Designing a nanobody against ketosteroid isomerase

How can a binder suit a surface where opposite charges lie side by side? This site on ketosteroid isomerase from Actinomycetota mixes arginines and aspartates across helix, strand and loop, so a side chain that reaches one charge may also meet the other. Every structure here is a prediction, and every statement about binding is deduced from those predictions, with nothing measured.

Target sequence: MMTALTRLRDAMNRHDIDALLECFHEDYRSEQPAHPGRGFGGRDQVRTNWSAIFSGVPDFAADLVRHCQDEGEGWSEWRWTGTRRDGSLLDMAGVIIVGVRDGRISWGRLYLEPVEAPEETIDEAVQRMTGDAPGRSAPTR

Starting nanobody: QVQLQESGGGLVQAGGSLRLSCAASGNIDDVLRYGWYRQAPGKEREFVAAIDDDGYTVYADSVKGRFTISRDNAKNTVYLQMNSLKPEDTAVYYCASAYLTYWGQGTQVTVSS

Predicted complex (target, then binder):
């Protein structure tokens, strides 16, 4: 089944700028709530952004891991990969939420972040979040 | 787990042709694409070509018109046909898949002038 999100994935993987722009309305608004300075409006910026991505990451690939879409909204999980021209790895994972109007994306909220090396465990992450020292035993009464 | 094994490299004169093969095995139900990459001595590894599961292809500008990527799904094998080879194509060629997590060992291609 073709959805706005599956059309977007296909355009991303084909590096097809024109097909990618057709996935969006002219008044498209983008937000990245964890990085609020990255917001923008309009398809001109979409063209600028993705032209730079395809040029700088010529093997860019987007895996649409899963998604669901009704007539007004889509929720999607992604993995974006590629090799930058300096040889370093692009590896991003996260969620994109979209508003859909007349089969095209009218707004997007992006929560994609770099995939880190797998050295941190969940216990370590919680300790960093809370400030607790690892492995502390209960005090003697 | 995916295992990738390249073959078909060798020494060839400029203007010649080679065909590289990448045999894939293991857990290869693949929503991602296979790619060929290369690394020349003293240079960064660079993208060459990729093919996705519906046959769409992408090429680096330096190889467009000279190289052709293809796949045989029945054999789980990806090919790189390299024509009109130049000395600057000299490199170790690698096959990669699955978020660029799985890589082959590489096959040497040497193009003499």
């Amino acid at each position: 089944m073709m959805t706005a999100l599956t059309r977007l994935r296909d355009a991303m993987n084909r590096h097809d700028i024109d097909a990618l722009l057709e996935c969006f309305h002219e008044d498209y608004r983008s937000e990245q709530p964890a990085h609020p300075g990255r917001g923008f409006g309009g398809r001109d910026q979409v063209r600028t952004n993705w032209s730079a991505i395809f040029s700088g990451v010529p093997d860019f690939a987007a895996d649409l891991v899963r998604h669901c879409q009704d007539e007004g909204e889509g929720w999607s999980e992604w993995r974006w990969t590629g090799t930058r021209r300096d040889g370093s790895l692009l590896d991003m994972a996260g969620v994109i939420i979209v508003g859909v109007r007349d089969g095209r994306i009218s707004w997007g909220r992006l929560y994609l972040e770099p995939v880190e090396a797998p050295e941190e465990t969940i216990d370590e992450a919680v300790q960093r979040m809370t400030g607790d020292a690892p492995g502390r035993s209960a005090p003697t009464r | 787990q995916v295992q990738l094994q390249e073959s078909g490299g060798g020494l060839v004169q400029a203007g010649g042709s080679l065909r590289l093969s990448c045999a894939a095995s293991g857990n290869i139900d693949d929503v991602l694409r296979y790619g060929w990459y290369r690394q020349a001595p003293g240079k960064e590894r660079e993208f060459v070509a990729a093919i996705d599961d519906d046959g769409y292809t992408v090429y680096a500008d330096s190889v467009k018109g000279r190289f052709t990527i293809s796949r045989d799904n029945a054999k789980n094998t990806v090919y790189l046909q390299m024509n009109s080879l130049k000395p600057e194509d000299t490199a170790v060629y690698y096959c990669a898949s699955a978020y660029l997590t799985y890589w082959g060992q590489g096959t040497q291609v040497t193009v003499s002038s």

Residues are numbered sequentially along each chain, without an antibody numbering scheme. Every replacement is in the binder, and each candidate is made from the running best and compared with it.

1. Q: In CDR3, the binder's Tyr99 hydrogen-bonds to target Asp63 and lies against Arg79 and Thr81. What does Y99W do? A: It is predicted to weaken binding, so the starting design stays. The model cannot place this variant reliably. Tryptophan is bulkier and lacks the hydroxyl, which may cost the bond to Asp63.

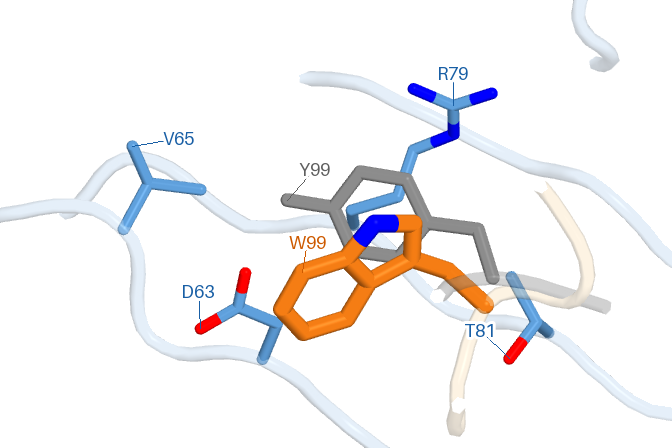
Y99W beside target Asp63, Val65, Arg79 and Thr81, with the old side chain gray, the new one orange and target residues blue. Throughout, dashed lines are the polar contacts of just the one model drawn; the text counts only contacts that most of the models share.

2. Q: Starting again from Tyr99 and its hydrogen bond to target Asp63, how does Y99R fare? A: Binding is predicted to strengthen, and this candidate becomes the running best. Arg99 forms a salt bridge with Asp63 while still resting against Arg79 and Thr81. The new charge pair apparently outweighs repulsion from nearby Arg79.

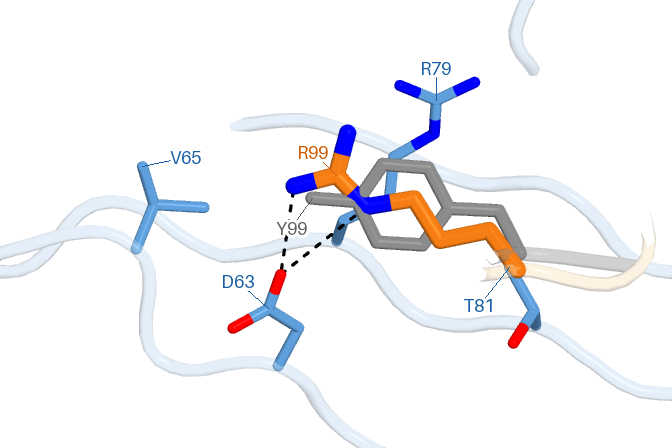
Y99R with target Asp63, Val65, Arg79 and Thr81.

3. Q: The binder's Arg33, in CDR1, now hydrogen-bonds to the backbone of target Asp59 and contacts Ala61. What follows from R33M? A: The replacement is predicted to weaken binding greatly and is dropped. No dependable pose emerges. Methionine keeps much of the length but has neither the charge nor a hydrogen-bond donor, and either loss could matter.

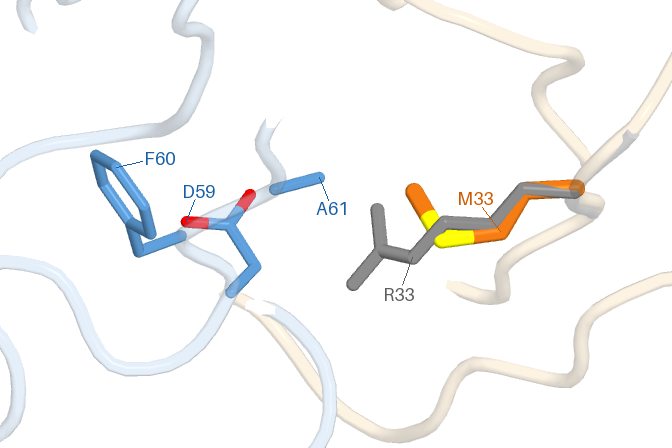
R33M, overlaid on the earlier design's pose, with target Asp59, Phe60 and Ala61.

4. Q: Leu100 in the binder's CDR3 sits against target Gly82. What is the effect of L100S? A: Predicted binding weakens sharply, and Leu100 stays. The variant's placement is uncertain. Glycine leaves the strand's backbone exposed, and small, polar serine probably covers it less well than leucine.

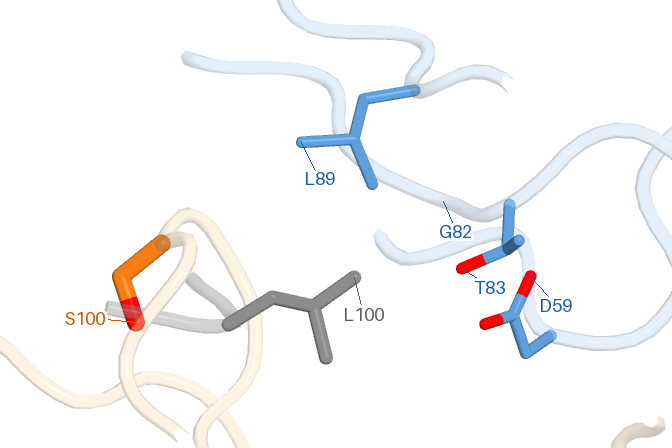
L100S with target Asp59, Gly82, Thr83 and Leu89.

5. Q: In CDR2, the binder's Tyr56 leans on target Arg14 and hydrogen-bonds to its backbone. How does Y56E compare? A: It is predicted to weaken binding severely, so it is set aside. The model finds no convincing arrangement. Although glutamate could in principle pair with Arg14, it gives up the hydroxyl donor and may be repelled by target Asp10 on the same helix.

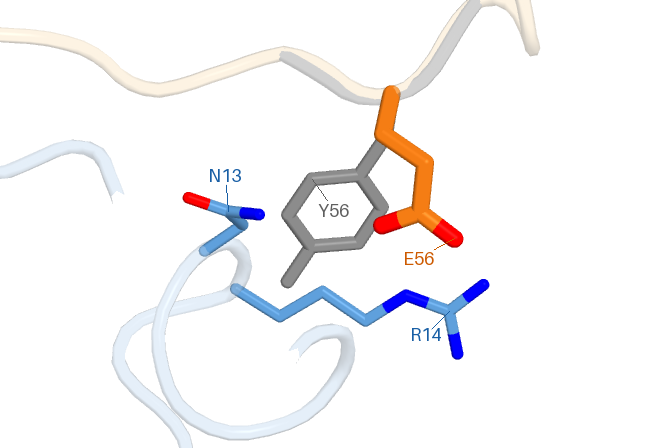
Y56E, overlaid on the earlier design's pose, with target Asn13 and Arg14.

6. Q: The binder's Arg99 pairs with target Asp63 and lies close to Arg79. What happens when R99E reverses its charge? A: A large weakening of binding is predicted, and Arg99 remains. With no trustworthy pose, the explanation is tentative: repulsion from Asp63 seems to count for more than any attraction to Arg79.

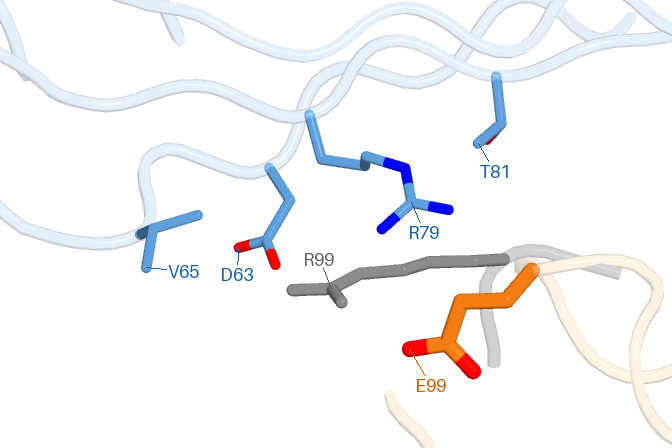
R99E with target Asp63, Val65, Arg79 and Thr81.

7. Q: What about R99N, which puts a neutral amide where arginine meets target Asp63, Arg79 and Thr81? A: This is predicted to weaken binding and is not kept. The complex is poorly defined. Asparagine avoids a charge clash, but it cannot form the salt bridge and may be too short to reach Asp63.

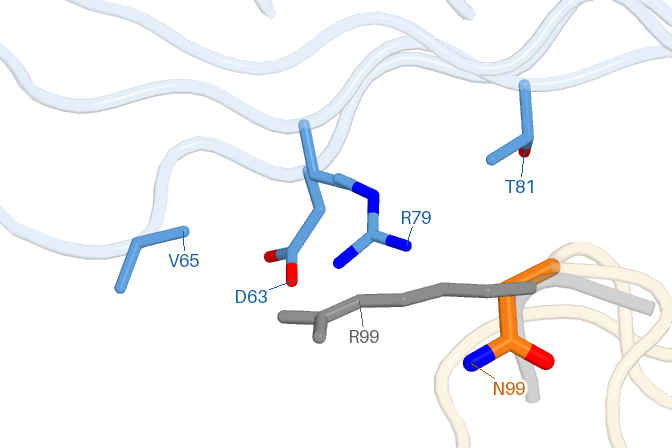
R99N with target Asp63, Val65, Arg79 and Thr81.

8. Q: The binder's Val58, in CDR2, only grazes target Asn13, His15 and Pro58. What does V58P bring? A: Weaker binding is predicted, so valine stays. The pose is unresolved, and such faint contacts do not explain the result. Proline may instead distort the binder's own backbone.

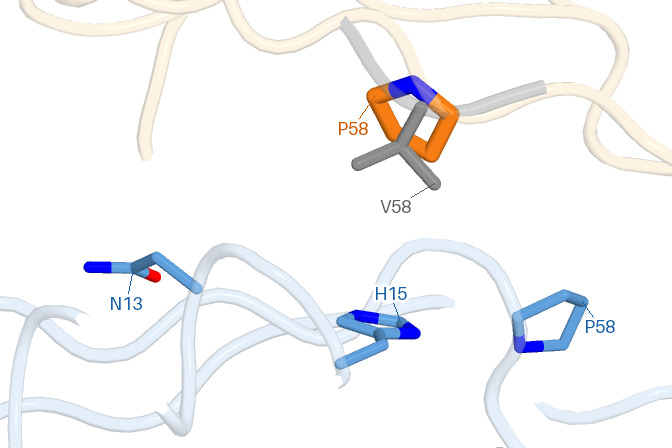
V58P with target Asn13, His15 and Pro58.

9. Q: How does R99S fare, placing a small hydroxyl where arginine bridges to target Asp63? A: It is predicted to weaken binding, leaving the running best unchanged. No reliable placement results. Serine probably loses both the charge pairing and the reach needed to lie along Arg79 and Thr81.

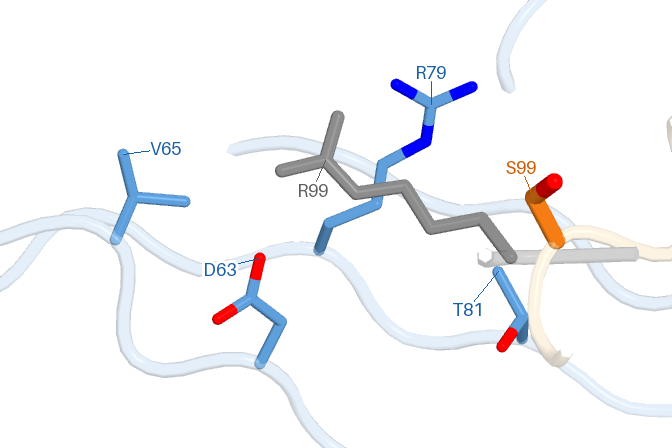
R99S with target Asp63, Val65, Arg79 and Thr81.

10. Q: The binder's Arg33 bonds to the target's Asp59 backbone and touches Ala61. What does R33L do? A: Binding is predicted to weaken greatly, and arginine is retained. The model does not settle on a complex. Leucine could suit the methyl group of Ala61, but like methionine it offers the backbone no polar partner.

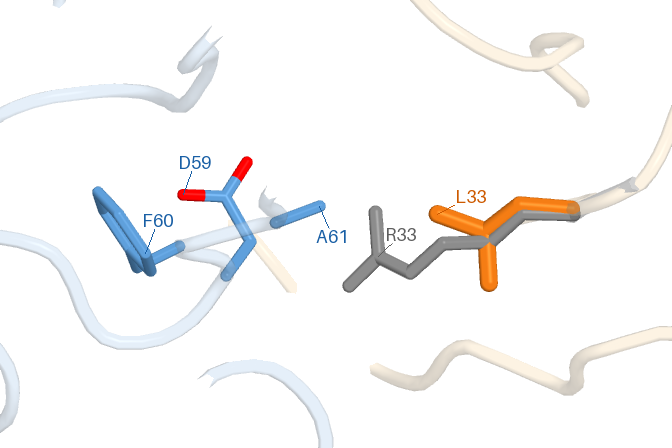
R33L, overlaid on the earlier design's pose, with target Asp59, Phe60 and Ala61.

11. Q: With the binder's Leu100 still against target Gly82, what comes of L100P? A: The candidate is predicted to weaken binding sharply and is discarded. Its pose is doubtful. Proline is nonpolar but shorter, and it constrains CDR3. Taken with serine, this suggests that leucine's reach matters, whether for covering the target or for shaping the loop.

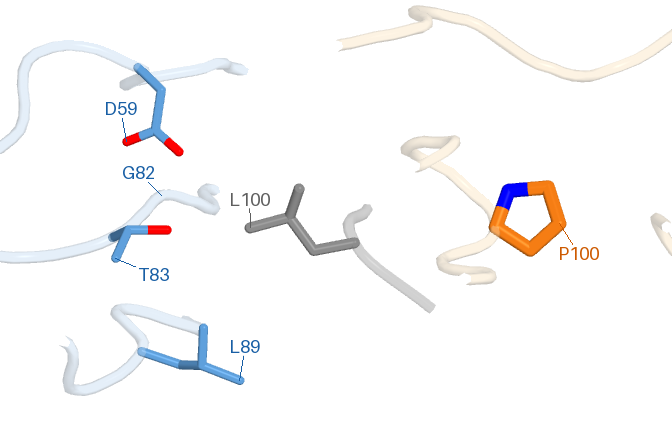
L100P, overlaid on the earlier design's pose, with target Asp59, Gly82, Thr83 and Leu89.

12. Q: The binder's Tyr56 still contacts target Arg14 and bonds to its backbone. What is the result of Y56N? A: It is predicted to strengthen binding, and Asn56 joins Arg99 in the running best. Asn56 hydrogen-bonds to target Asp10 and nestles against Asp10, Asn13 and Arg14. Elsewhere, the binder's Asp54 gains a salt bridge with target Arg9 but comes close to Asp10, its Val58 meets target His15, and its Glu44 loses contact with target Asp86. The compact, neutral amide seems to let CDR2 settle differently against the helix.

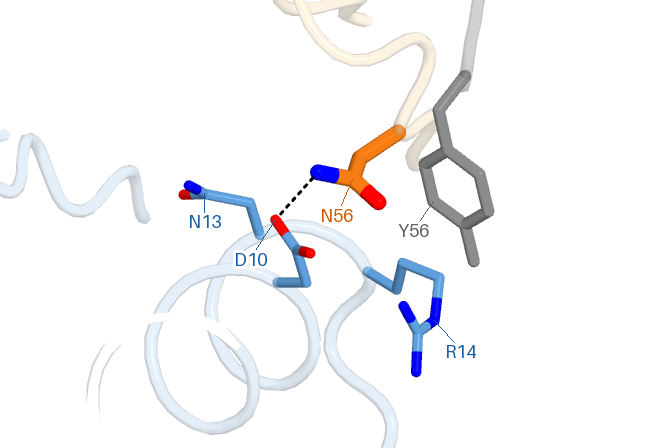
Y56N with target Asp10, Asn13 and Arg14.

13. Q: The binder's Asn56 hydrogen-bonds to target Asp10, beside Asn13 and Arg14. How does the similarly shaped N56D compare? A: It is predicted to weaken binding drastically, so Asn56 stays. No credible pose is found. Aspartate swaps a hydrogen-bond donor for a negative charge next to Asp10, which is the likely cause and agrees with the glutamate result.

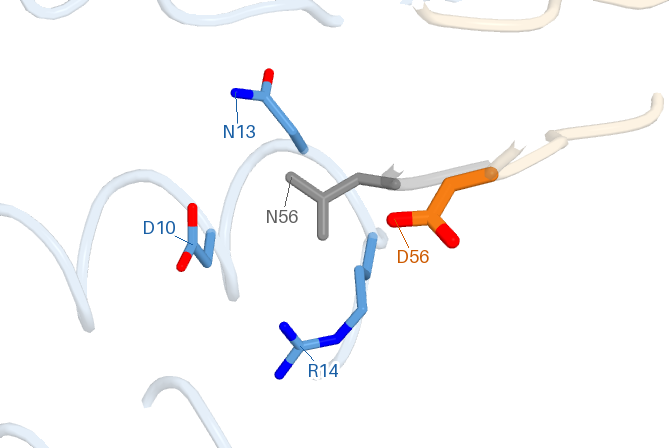
N56D with target Asp10, Asn13 and Arg14.

14. Q: In this running best, the binder's Arg33 retains its contacts with target Ala61 and the Asp59 backbone. What does R33I do? A: A large weakening of binding is predicted, and the replacement is rejected. The placement is again unreliable. Straight and branched hydrocarbon-rich side chains fare alike, suggesting that arginine's charged, hydrogen-bonding tip is what they lack.

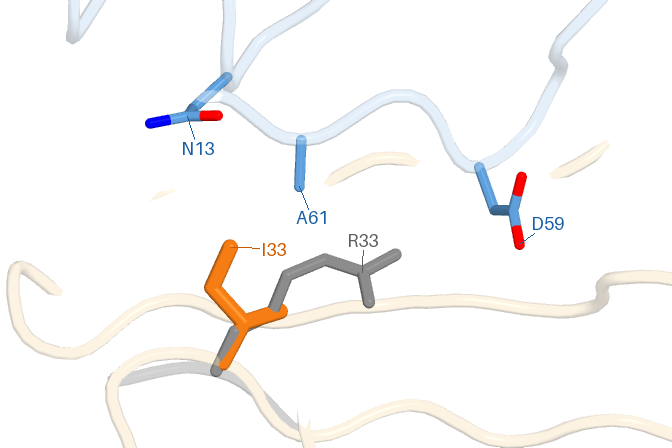
R33I, overlaid on the earlier design's pose, with target Asn13, Asp59 and Ala61.

15. Q: The binder's Asp54, in CDR2, forms a salt bridge with target Arg9 and sits near Asp10. What follows from D54Y? A: It is predicted to strengthen binding greatly and becomes the running best. Tyr54 hydrogen-bonds to Arg9 and lies against it. Tyrosine probably keeps a useful hold on the arginine while removing the repulsion from Asp10, which more than repays the lost salt bridge.

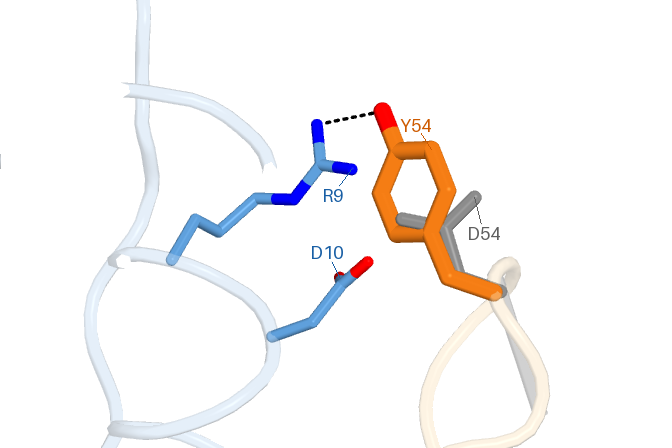
D54Y with target Arg9 and Asp10.

The best design overall carries D54Y+Y56N+Y99R. Its interface is modelled with confidence, and it is predicted to bind far more strongly than the starting nanobody.

Final sequence: QVQLQESGGGLVQAGGSLRLSCAASGNIDDVLRYGWYRQAPGKEREFVAAIDDYGNTVYADSVKGRFTISRDNAKNTVYLQMNSLKPEDTAVYYCASARLTYWGQGTQVTVSS

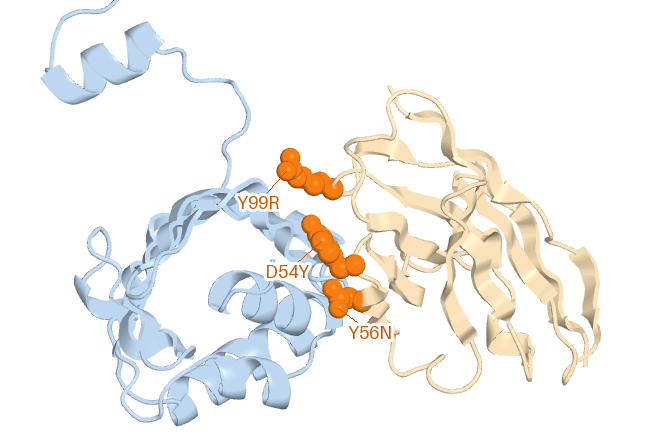
The whole final complex, with the target pale blue, the binder pale orange and side chains that differ from the start as orange spheres.

What does this target want from a binder? Along its helix, the predictions favor neutral hydrogen-bonding side chains: tyrosine at binder position 54 against Arg9, and asparagine at 56, which in the final model bonds to both Asp10 and Arg14. On the strands, they favor a long, positive side chain at 99 to pair with Asp63, even with Arg79 nearby.

They also favor keeping the binder's Arg33, Val58 and Leu100, although the final model no longer shows Arg33's backbone bond or Leu100's contact with Gly82, so those explanations remain uncertain. The binder's framework residues Tyr37 and Phe47 cover the target's Pro58–Asp59 loop, but no candidate tests them.

The predictions argue against acidic residues at 54, 56 and 99, nonpolar residues at 33, tryptophan or short neutral side chains at 99, serine at 100, and proline at 58 or 100. On this mixed surface, a nearby arginine is a poor reason to add an acid when an aspartate lies beside it.